User: The target is a GFA family protein from Pseudomonas.

Target sequence: MTHSITTTGSCRCGAVAFELRAEPIITSACHCTGCQKMAASAFSLTALVLAEHFVLTRGTPVTGGLRGATRHLFCPDCLTWVFTRPDGNDTVIGVRSTLLENPERFRPFMETWTSEKLSWAATGAAHSFERFPEPHEYAALAEKYSQH

Starting minibinder: GEEEEEQLDFYLALMLAMALMIEDREKRKEFIEMFIRFIYEELKKLKESGASEEKIKKFKKRAKRVLRFFEGESPRAKEAIKELEQ

Structure prediction before any mutation:
Amino acid sequence: MTHSITTTGSCRCGAVAFELRAEPIITSACHCTGCQKMAASAFSLTALVLAEHFVLTRGTPVTGGLRGATRHLFCPDCLTWVFTRPDGNDTVIGVRSTLLENPERFRPFMETWTSEKLSWAATGAAHSFERFPEPHEYAALAEKYSQH
Amino acid sequence: GEEEEEQLDFYLALMLAMALMIEDREKRKEFIEMFIRFIYEELKKLKESGASEEKIKKFKKRAKRVLRFFEGESPRAKEAIKELEQ
Repeated sequence: MTHSITTTGSCRCGAVAFELRAEPIITSACHCTGCQKMAASAFSLTALVLAEHFVLTRGTPVTGGLRGATRHLFCPDCLTWVFTRPDGNDTVIGVRSTLLENPERFRPFMETWTSEKLSWAATGAAHSFERFPEPHEYAALAEKYSQH
Repeated sequence: GEEEEEQLDFYLALMLAMALMIEDREKRKEFIEMFIRFIYEELKKLKESGASEEKIKKFKKRAKRVLRFFEGESPRAKEAIKELEQ
């Protein structure tokens, strides 16, 4: 039996706030060098959610970062990278996991691009990929995550 | 059945989500090419299993919806869309 869960999150300064109305589909870390630069960190962290479960409750994020098929949304005041979405598609949103309340709940379940990982960076993720999972692997991981 | 169709739709949505969250354009192209191979393999399975023309047409329509997000950055996606339109 699945219960609806509401979790809140915000940028560093609080000007942009949001809530999740369901558990993420999956949580992940990406080690690629692009994510290292974008996050200014050893890796980026994502809680993947259905867009219908993500609700902005305060502020209006602005587009920033790398332009392309995806749009990265930031707080206009503190420049926290808050989420990423497909341009022109509102099916899913990738939220920065550590912006959520109780971020320990959102440890990365999988990690990608470990071929570019900094040798000293560890995520504790249960499932590691040198690049990315195949389609059936990703679906199976999302299913496993829903049951954790 | 309807359950298999719904599961395939979920797979396509997950693949779109994953491809769009890959920051590096070249790495995203790599993933899209693998996704295209996946589409053709699934289409082949449908045809070989004797799936109806309606089911095949529906699968093609959904696959093209996903590929269109990448056609500006993937020549392989452009070609796949044209091939699926036949």

Model: None of these binders has been made or tested; all structures and binding effects are predictions.

User: Is predicted binding better after Ala17Lys/Phe38Tyr in the binder?

Model: No, it's worse, and the starting design remains the template. In the binder's first helix, Ala17 sits against the target's Leu48 and Val92; in the second, Phe38 meets target Pro135. The variant has no reliable placement. A long, charged lysine plausibly fits badly against those hydrophobic residues, though the tyrosine could also contribute.

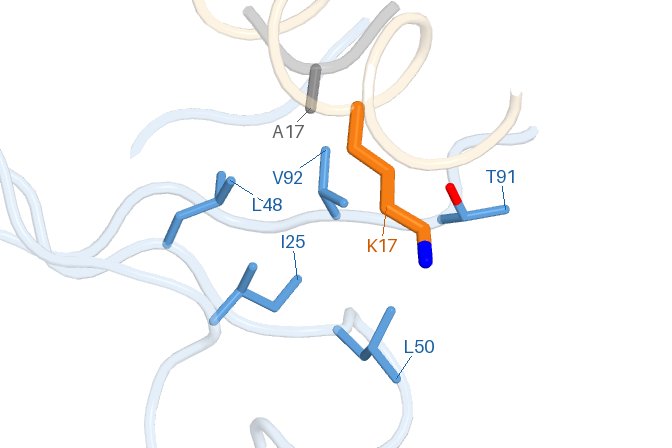
Ala17Lys near target Leu48 and Val92, with the old side chain gray, the new one orange and target residues blue. In every panel, a dashed line is a polar contact in that particular model; the discussion ignores those that don't recur across predictions.

User: Does Leu14Phe/Met21Leu/Lys27Phe sacrifice binding strength?

Model: Yes, predicted strength is sacrificed, so the template stays. Binder Leu14 lies against the target's Tyr138, Ala139 and Ala142, Met21 has no consistent partner, and Lys27 forms a salt bridge with target Glu116. The new rings may crowd the interface, and phenylalanine cannot keep that bridge, but without a dependable modelled complex the cause is uncertain.

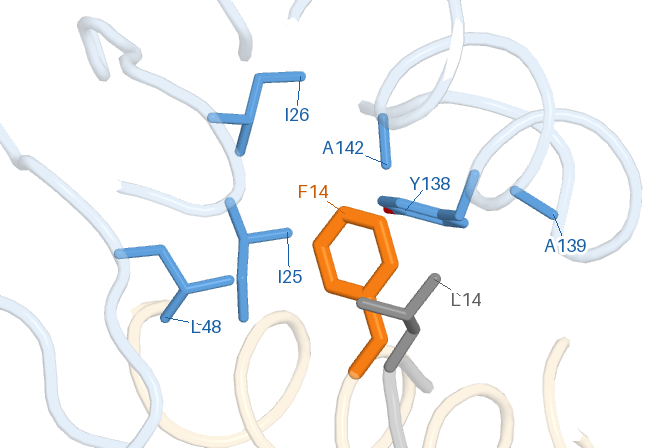
Leu14Phe beside target Tyr138, Ala139 and Ala142.

User: True or false: relative to the template, Met15Leu/Lys27Val would favor binding.

Model: False; predicted binding is about the same, and neither change is kept. Binder Leu15 holds target Pro135 but loses Tyr138. Val27 gives up the target's Glu116 and Cys32, keeps Trp113 and adds Phe132. The binder also shifts, bringing its Met21 onto target Arg85, Pro86 and Val92, which may offset the lost salt bridge.

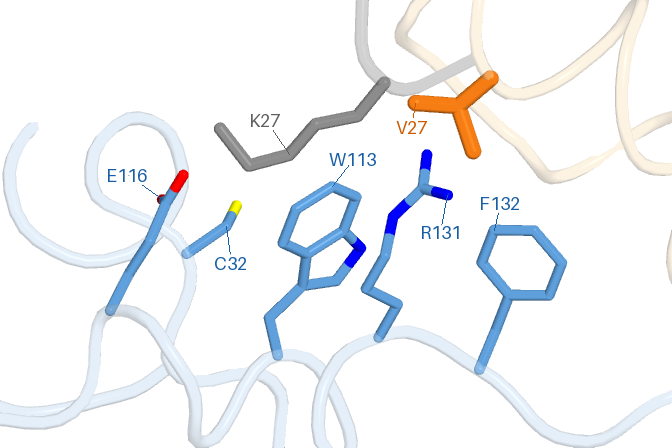
Lys27Val near target Trp113, Glu116 and Phe132.

User: Does Met34Leu/Phe69Leu do anything to binding at all?

Model: Not really, it's predicted to be neutral, so the template stands. Binder Leu34 covers the target's Phe132, Glu134 and Pro135 as methionine does, and Leu69, in the third helix, still meets target Asn89. These hydrophobic substitutes seem to do the same jobs.

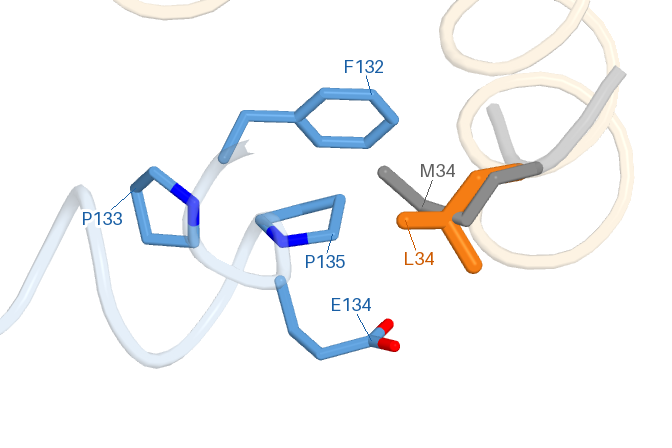
Met34Leu against target Phe132, Glu134 and Pro135.

User: Is Ala17Val/Met34Leu better, worse or the same as the template?

Model: Worse in the prediction, with no convincing docked arrangement, and it is dropped. Since Leu34 is tolerated in the previous step, suspicion falls on Val17. The space by the target's Leu48 and Val92 may be too tight for a branched side chain, even a hydrophobic one.

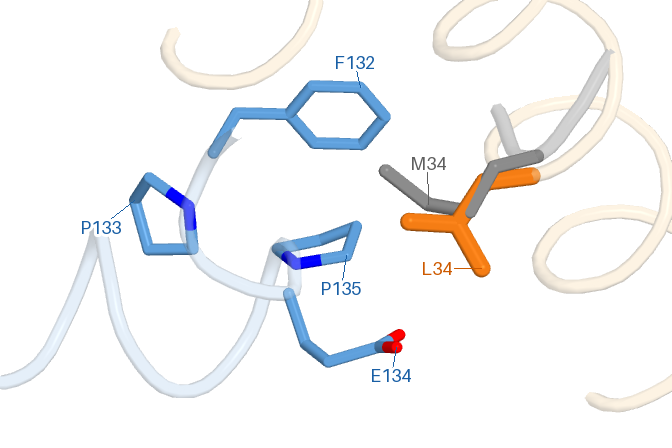
Met34Leu with target residues Phe132 through Pro135.

User: Does the Ile22Val/Met34Ser variant lose affinity?

Model: No, predicted affinity is preserved, though the template doesn't change. Binder loop position 22 only grazes target Trp113 with either residue. The small Ser34 keeps target Phe132 but lets go of Glu134 and Pro135, suggesting that methionine's bulk is dispensable there.

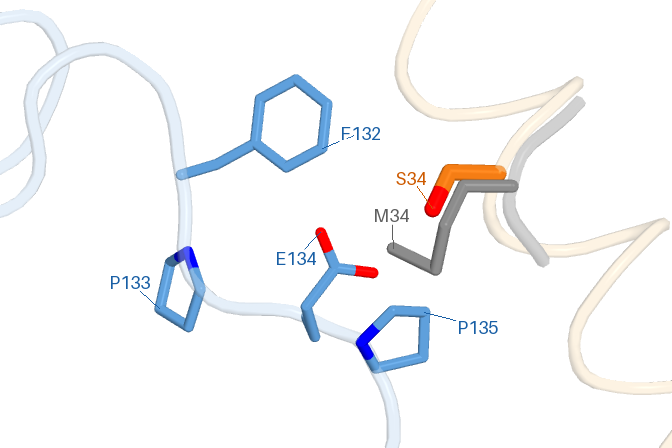
Met34Ser near target Phe132, Glu134 and Pro135.

User: Is binding better after Leu20Asn/Arg28Lys?

Model: No, it's predicted to be worse, and the pair is set aside. Binder Leu20 rests on the target's Thr70 and Pro86, while Arg28 merely brushes target Ala69. The variant cannot be placed with confidence. Losing leucine's nonpolar surface seems a likelier cause than exchanging one peripheral positive charge for another.

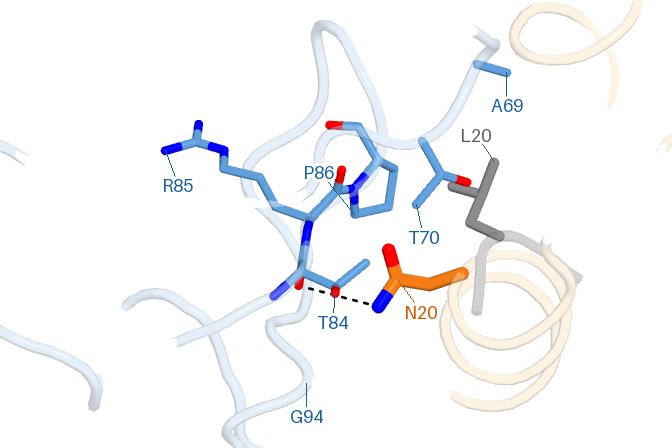
Leu20Asn near target Thr70 and Pro86.

User: Does Tyr11Phe/Met34Ser cost any binding strength?

Model: No, predicted strength improves, and this becomes the template. Without the hydroxyl, binder Phe11 meets target Pro135 as well as Ala139, both nonpolar partners. Ser34 keeps target Phe132 and now hydrogen-bonds to Glu134. Its earlier neutral showing points toward Phe11 as the helpful change, but neither is tried alone.

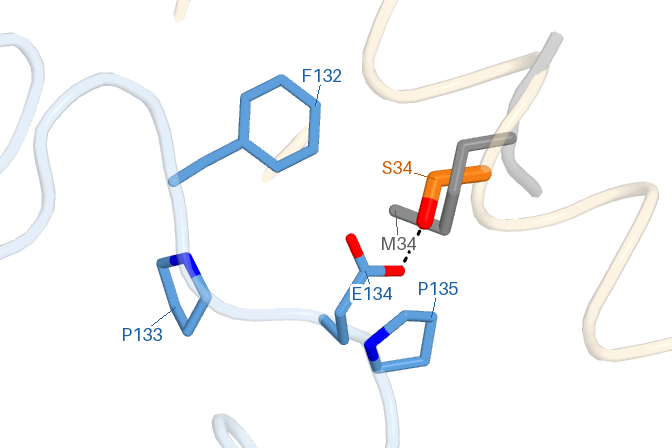
Met34Ser beside target Phe132 and Glu134.

User: True or false: Ala17Gly/Glu23Asp/Phe35Ile would favor binding over the template.

Model: True, as modelled, and all three carry forward. Binder Gly17 only skims the target's Leu48, Val92 and Tyr138, while Leu20 gains target Thr84, Val92 and Ile93, perhaps because the helix can settle closer. In the binder's loop, Asp23 keeps the hydrogen bond to target His72 and adds Cys35 and Met38. Position 35 stays marginal, and Ser34 loses its hydrogen bond. The credit can't be divided.

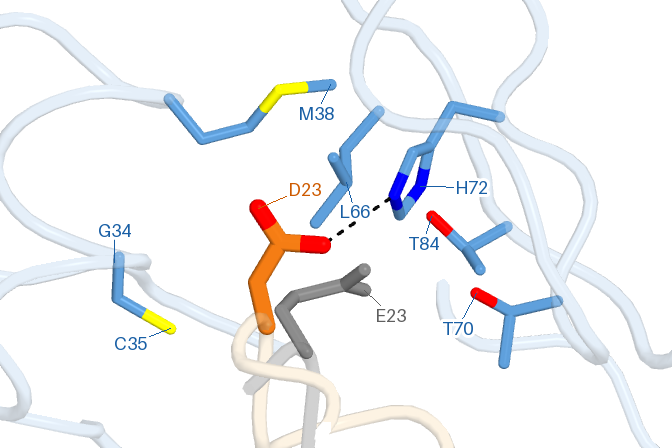
Glu23Asp among target Cys35, Met38 and His72.

User: Does Phe11Ala/Met18Ile/Asp23Glu affect binding at all?

Model: Yes, it greatly weakens predicted binding, and the template is retained. Binder Ala11 loses target Pro135 and hardly reaches Ala139. Ile18 keeps target Tyr138 but loses Thr112 and Pro133. Glu23 still bonds to target His72, without aspartate's contacts to Cys35 and Met38. Removing the ring at 11 plausibly leaves a gap, though all three positions give something up.

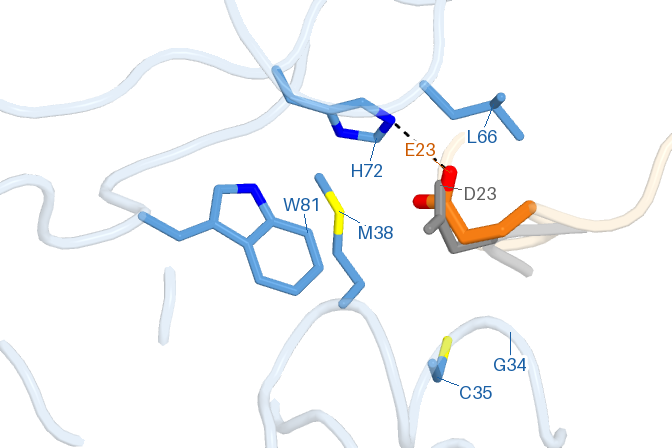
Asp23Glu near target Cys35, Met38 and His72.

User: How does Leu14Met/Phe70Leu/Glu73Ile compare with the template: better, worse or the same?

Model: About the same by prediction, so it isn't adopted. Binder Met14 trades target Ala139 for Ile26 while keeping Tyr138 and Ala142. Binder position 70 has no stable partner either way, and Ile73 stays against target Ala69 but cannot hydrogen-bond to its backbone. The gains and losses appear to cancel.

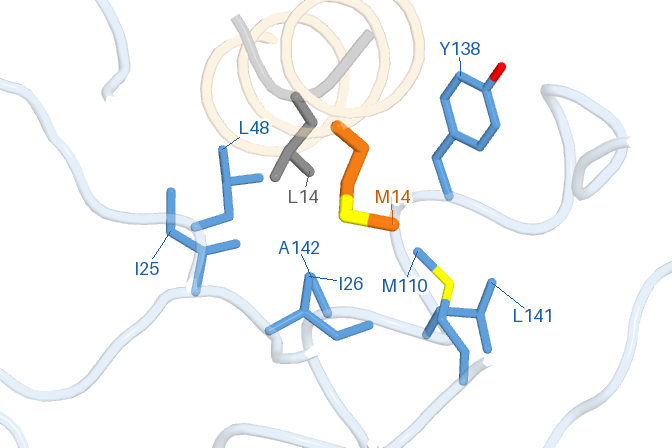
Leu14Met near target Ile26, Tyr138 and Ala142.

User: Does the Ala13Asp/Phe69Lys variant lose affinity?

Model: No, it gains predicted affinity and is the new template. Binder Asp13 hydrogen-bonds through its backbone to target Asn89, while Lys69 leaves phenylalanine's partners, target Pro86 and Asn89, and lightly touches Gly88. The binder repositions: its Met21 gains target Pro86 and Val92, its Met18 gains Leu48, and its Leu14 leaves Tyr138 and Ala139. The benefit may come from this new seating more than from either side chain.

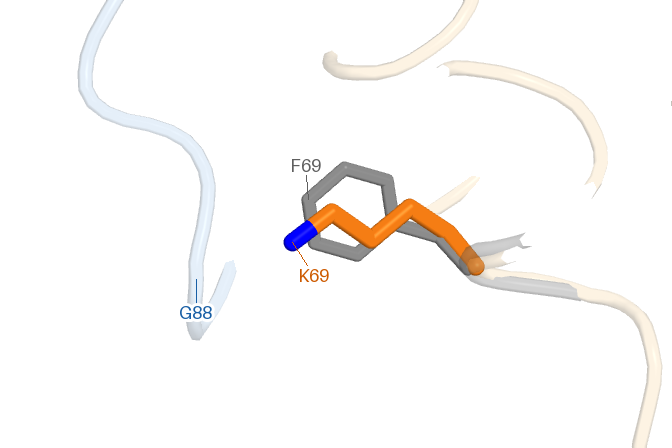
Phe69Lys near target Gly88, with the old binder laid onto the new pose.

User: Is binding better after Leu16Asn/Met21Lys/Phe38Val?

Model: No, the prediction is far worse, with no trustworthy complex, so the template holds. Binder Met21 now nestles against the target's Thr84, Pro86 and Val92, where burying lysine's charge would probably be costly. Valine at 38 also removes the ring that meets target Pro135. Leu16 has only a glancing contact with target Asn89, making it a weaker suspect.

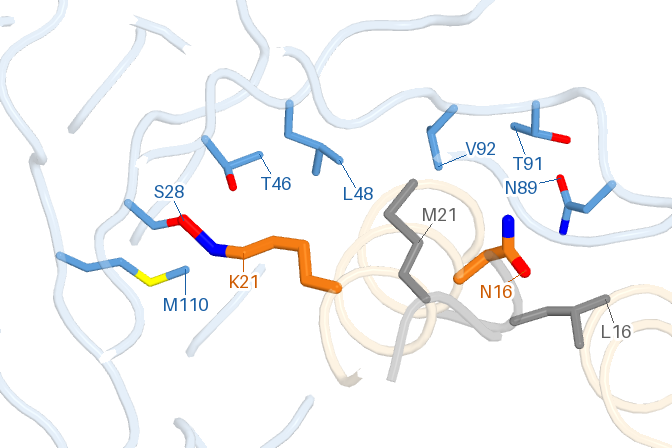
Met21Lys and Leu16Asn, with target Leu48, Asn89 and Val92.

User: Does Leu20Ser/Met21Asn sacrifice binding strength?

Model: Yes, a great deal is sacrificed in the prediction, and both are discarded. Binder Ser20 still meets target Pro86 but loses the backbone hydrogen bond to Thr70. Asn21 loses target Pro86 and Val92 and makes only faint contacts with Thr84 and nearby residues. Short polar side chains apparently cannot fill this largely nonpolar site.

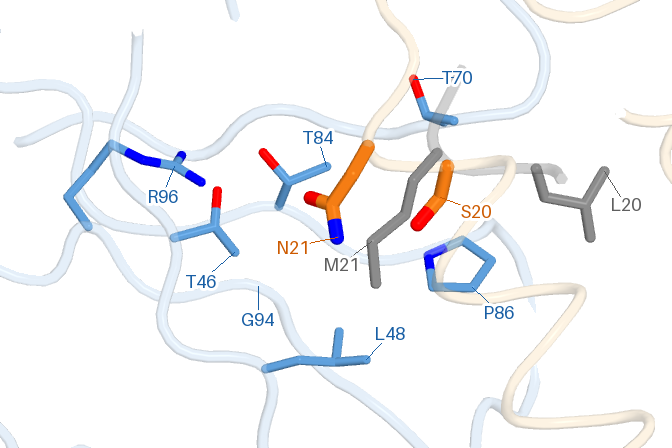
Met21Asn and Leu20Ser near target Thr70, Thr84 and Pro86.

User: True or false: Phe11Leu/Met18Lys would favor binding.

Model: False; binding is predicted to be essentially unaffected, leaving the template as it is. Binder Leu11 keeps target Ala139 but loses Pro135. Lys18 meets the target's Leu48 and Tyr138 just as methionine does, presumably using its hydrocarbon stem while the charged tip stays exposed.

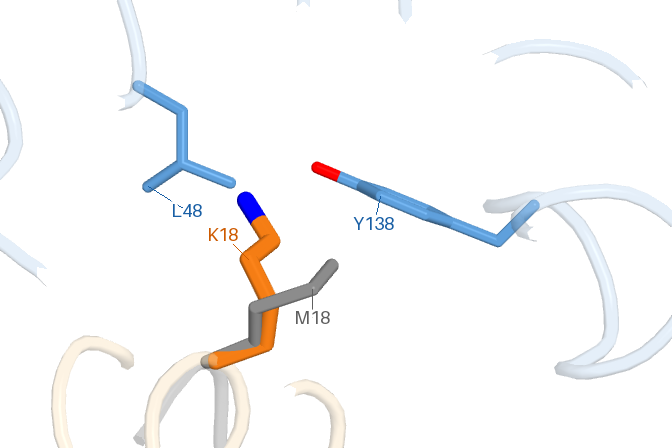
Met18Lys beside target Leu48 and Tyr138.

User: Does Lys27Leu/Ser34Arg do anything to binding?

Model: Yes, it sharply weakens modelled binding and is not kept. Binder Leu27 loses the salt bridge to target Glu116, while Arg34 makes one to Glu134. The binder's Met15, Glu30 and Phe38 also lose target Tyr138, Phe132 and Pro135, respectively. Since the earlier Val27 variant tolerates losing the same bridge, arginine may be disturbing its neighbors, although the template has changed since then.

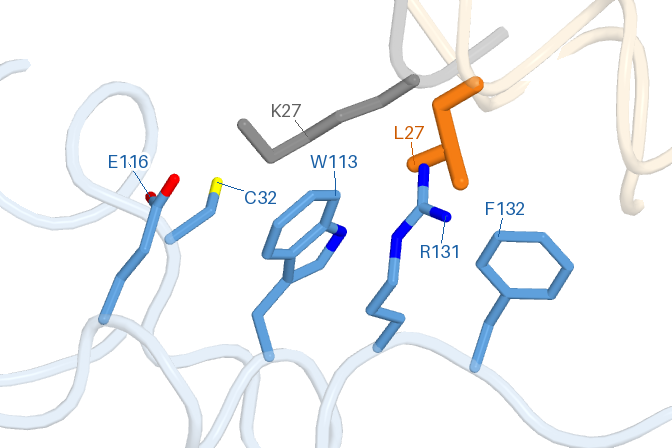
Lys27Leu near target Trp113, Glu116 and Phe132.

User: Is Leu14Ile/Leu16Gln/Met18Ile better, worse or the same?

Model: Better in the prediction, and it becomes the template. Binder Ile14 keeps target Val92, and Ile18 keeps Leu48 and Tyr138. Gln16 turns a glancing contact with target Asn89 into a hydrogen bond, and Asp13 gains target Thr91. Pairing the two amides is a plausible source of the gain, though it isn't isolated. Ile18 also appears in an earlier, much weaker variant, so its companions or the older seating probably explain that loss.

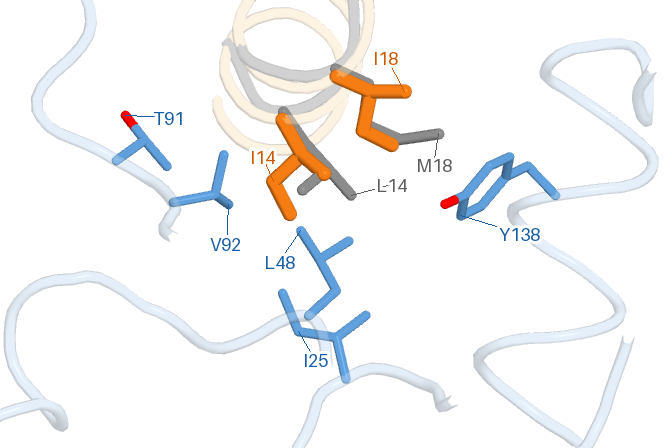
Leu14Ile and Met18Ile near target Leu48, Val92 and Tyr138.

User: Which design is best overall?

Model: This last one, which has a confidently modelled interface and is predicted to bind far better than the start. It carries Tyr11Phe/Ala13Asp/Leu14Ile/Leu16Gln/Ala17Gly/Met18Ile/Glu23Asp/Met34Ser/Phe35Ile/Phe69Lys.

Final sequence: GEEEEEQLDFFLDIMQGIALMIDDREKRKEFIESIIRFIYEELKKLKESGASEEKIKKFKKRAKRVLRKFEGESPRAKEAIKELEQ

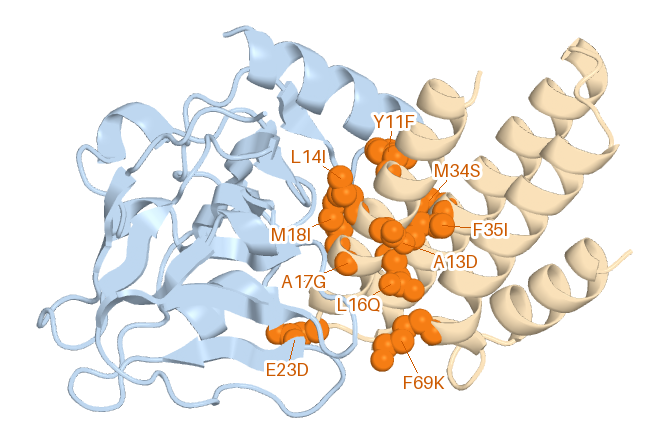
The whole final complex, target pale blue and binder pale orange, with side chains that differ from the start as orange spheres.

User: What does this target want from a binder?

Model: The predictions favor hydrophobic coverage of two areas. Binder Ile14, Ile18, Leu20 and Met21 cover the target's Leu48, Thr84, Pro86 and Val92, with a tiny residue at 17 apparently leaving room. Binder Phe11, Met15, Phe31 and Phe38 cover target Phe132, Pro135, Tyr138 and Ala139.

Around these, they favor matched polar groups, given here binder first: Asp13's backbone and Gln16 with Asn89, Asp23 with Thr70 and His72, Lys69 with the backbone of Asp87, and salt bridges from Lys27 to Glu116, Glu30 to Arg131 and Arg37 to Glu134. Binder position 18 is forgiving, and 34 accepts serine, leucine or methionine.

They disfavor variants with anything larger than alanine at binder position 17, polar residues at 20 or 21, alanine at 11, or leucine at 27 together with arginine at 34. Because every step combines changes, each single-position preference remains an inference.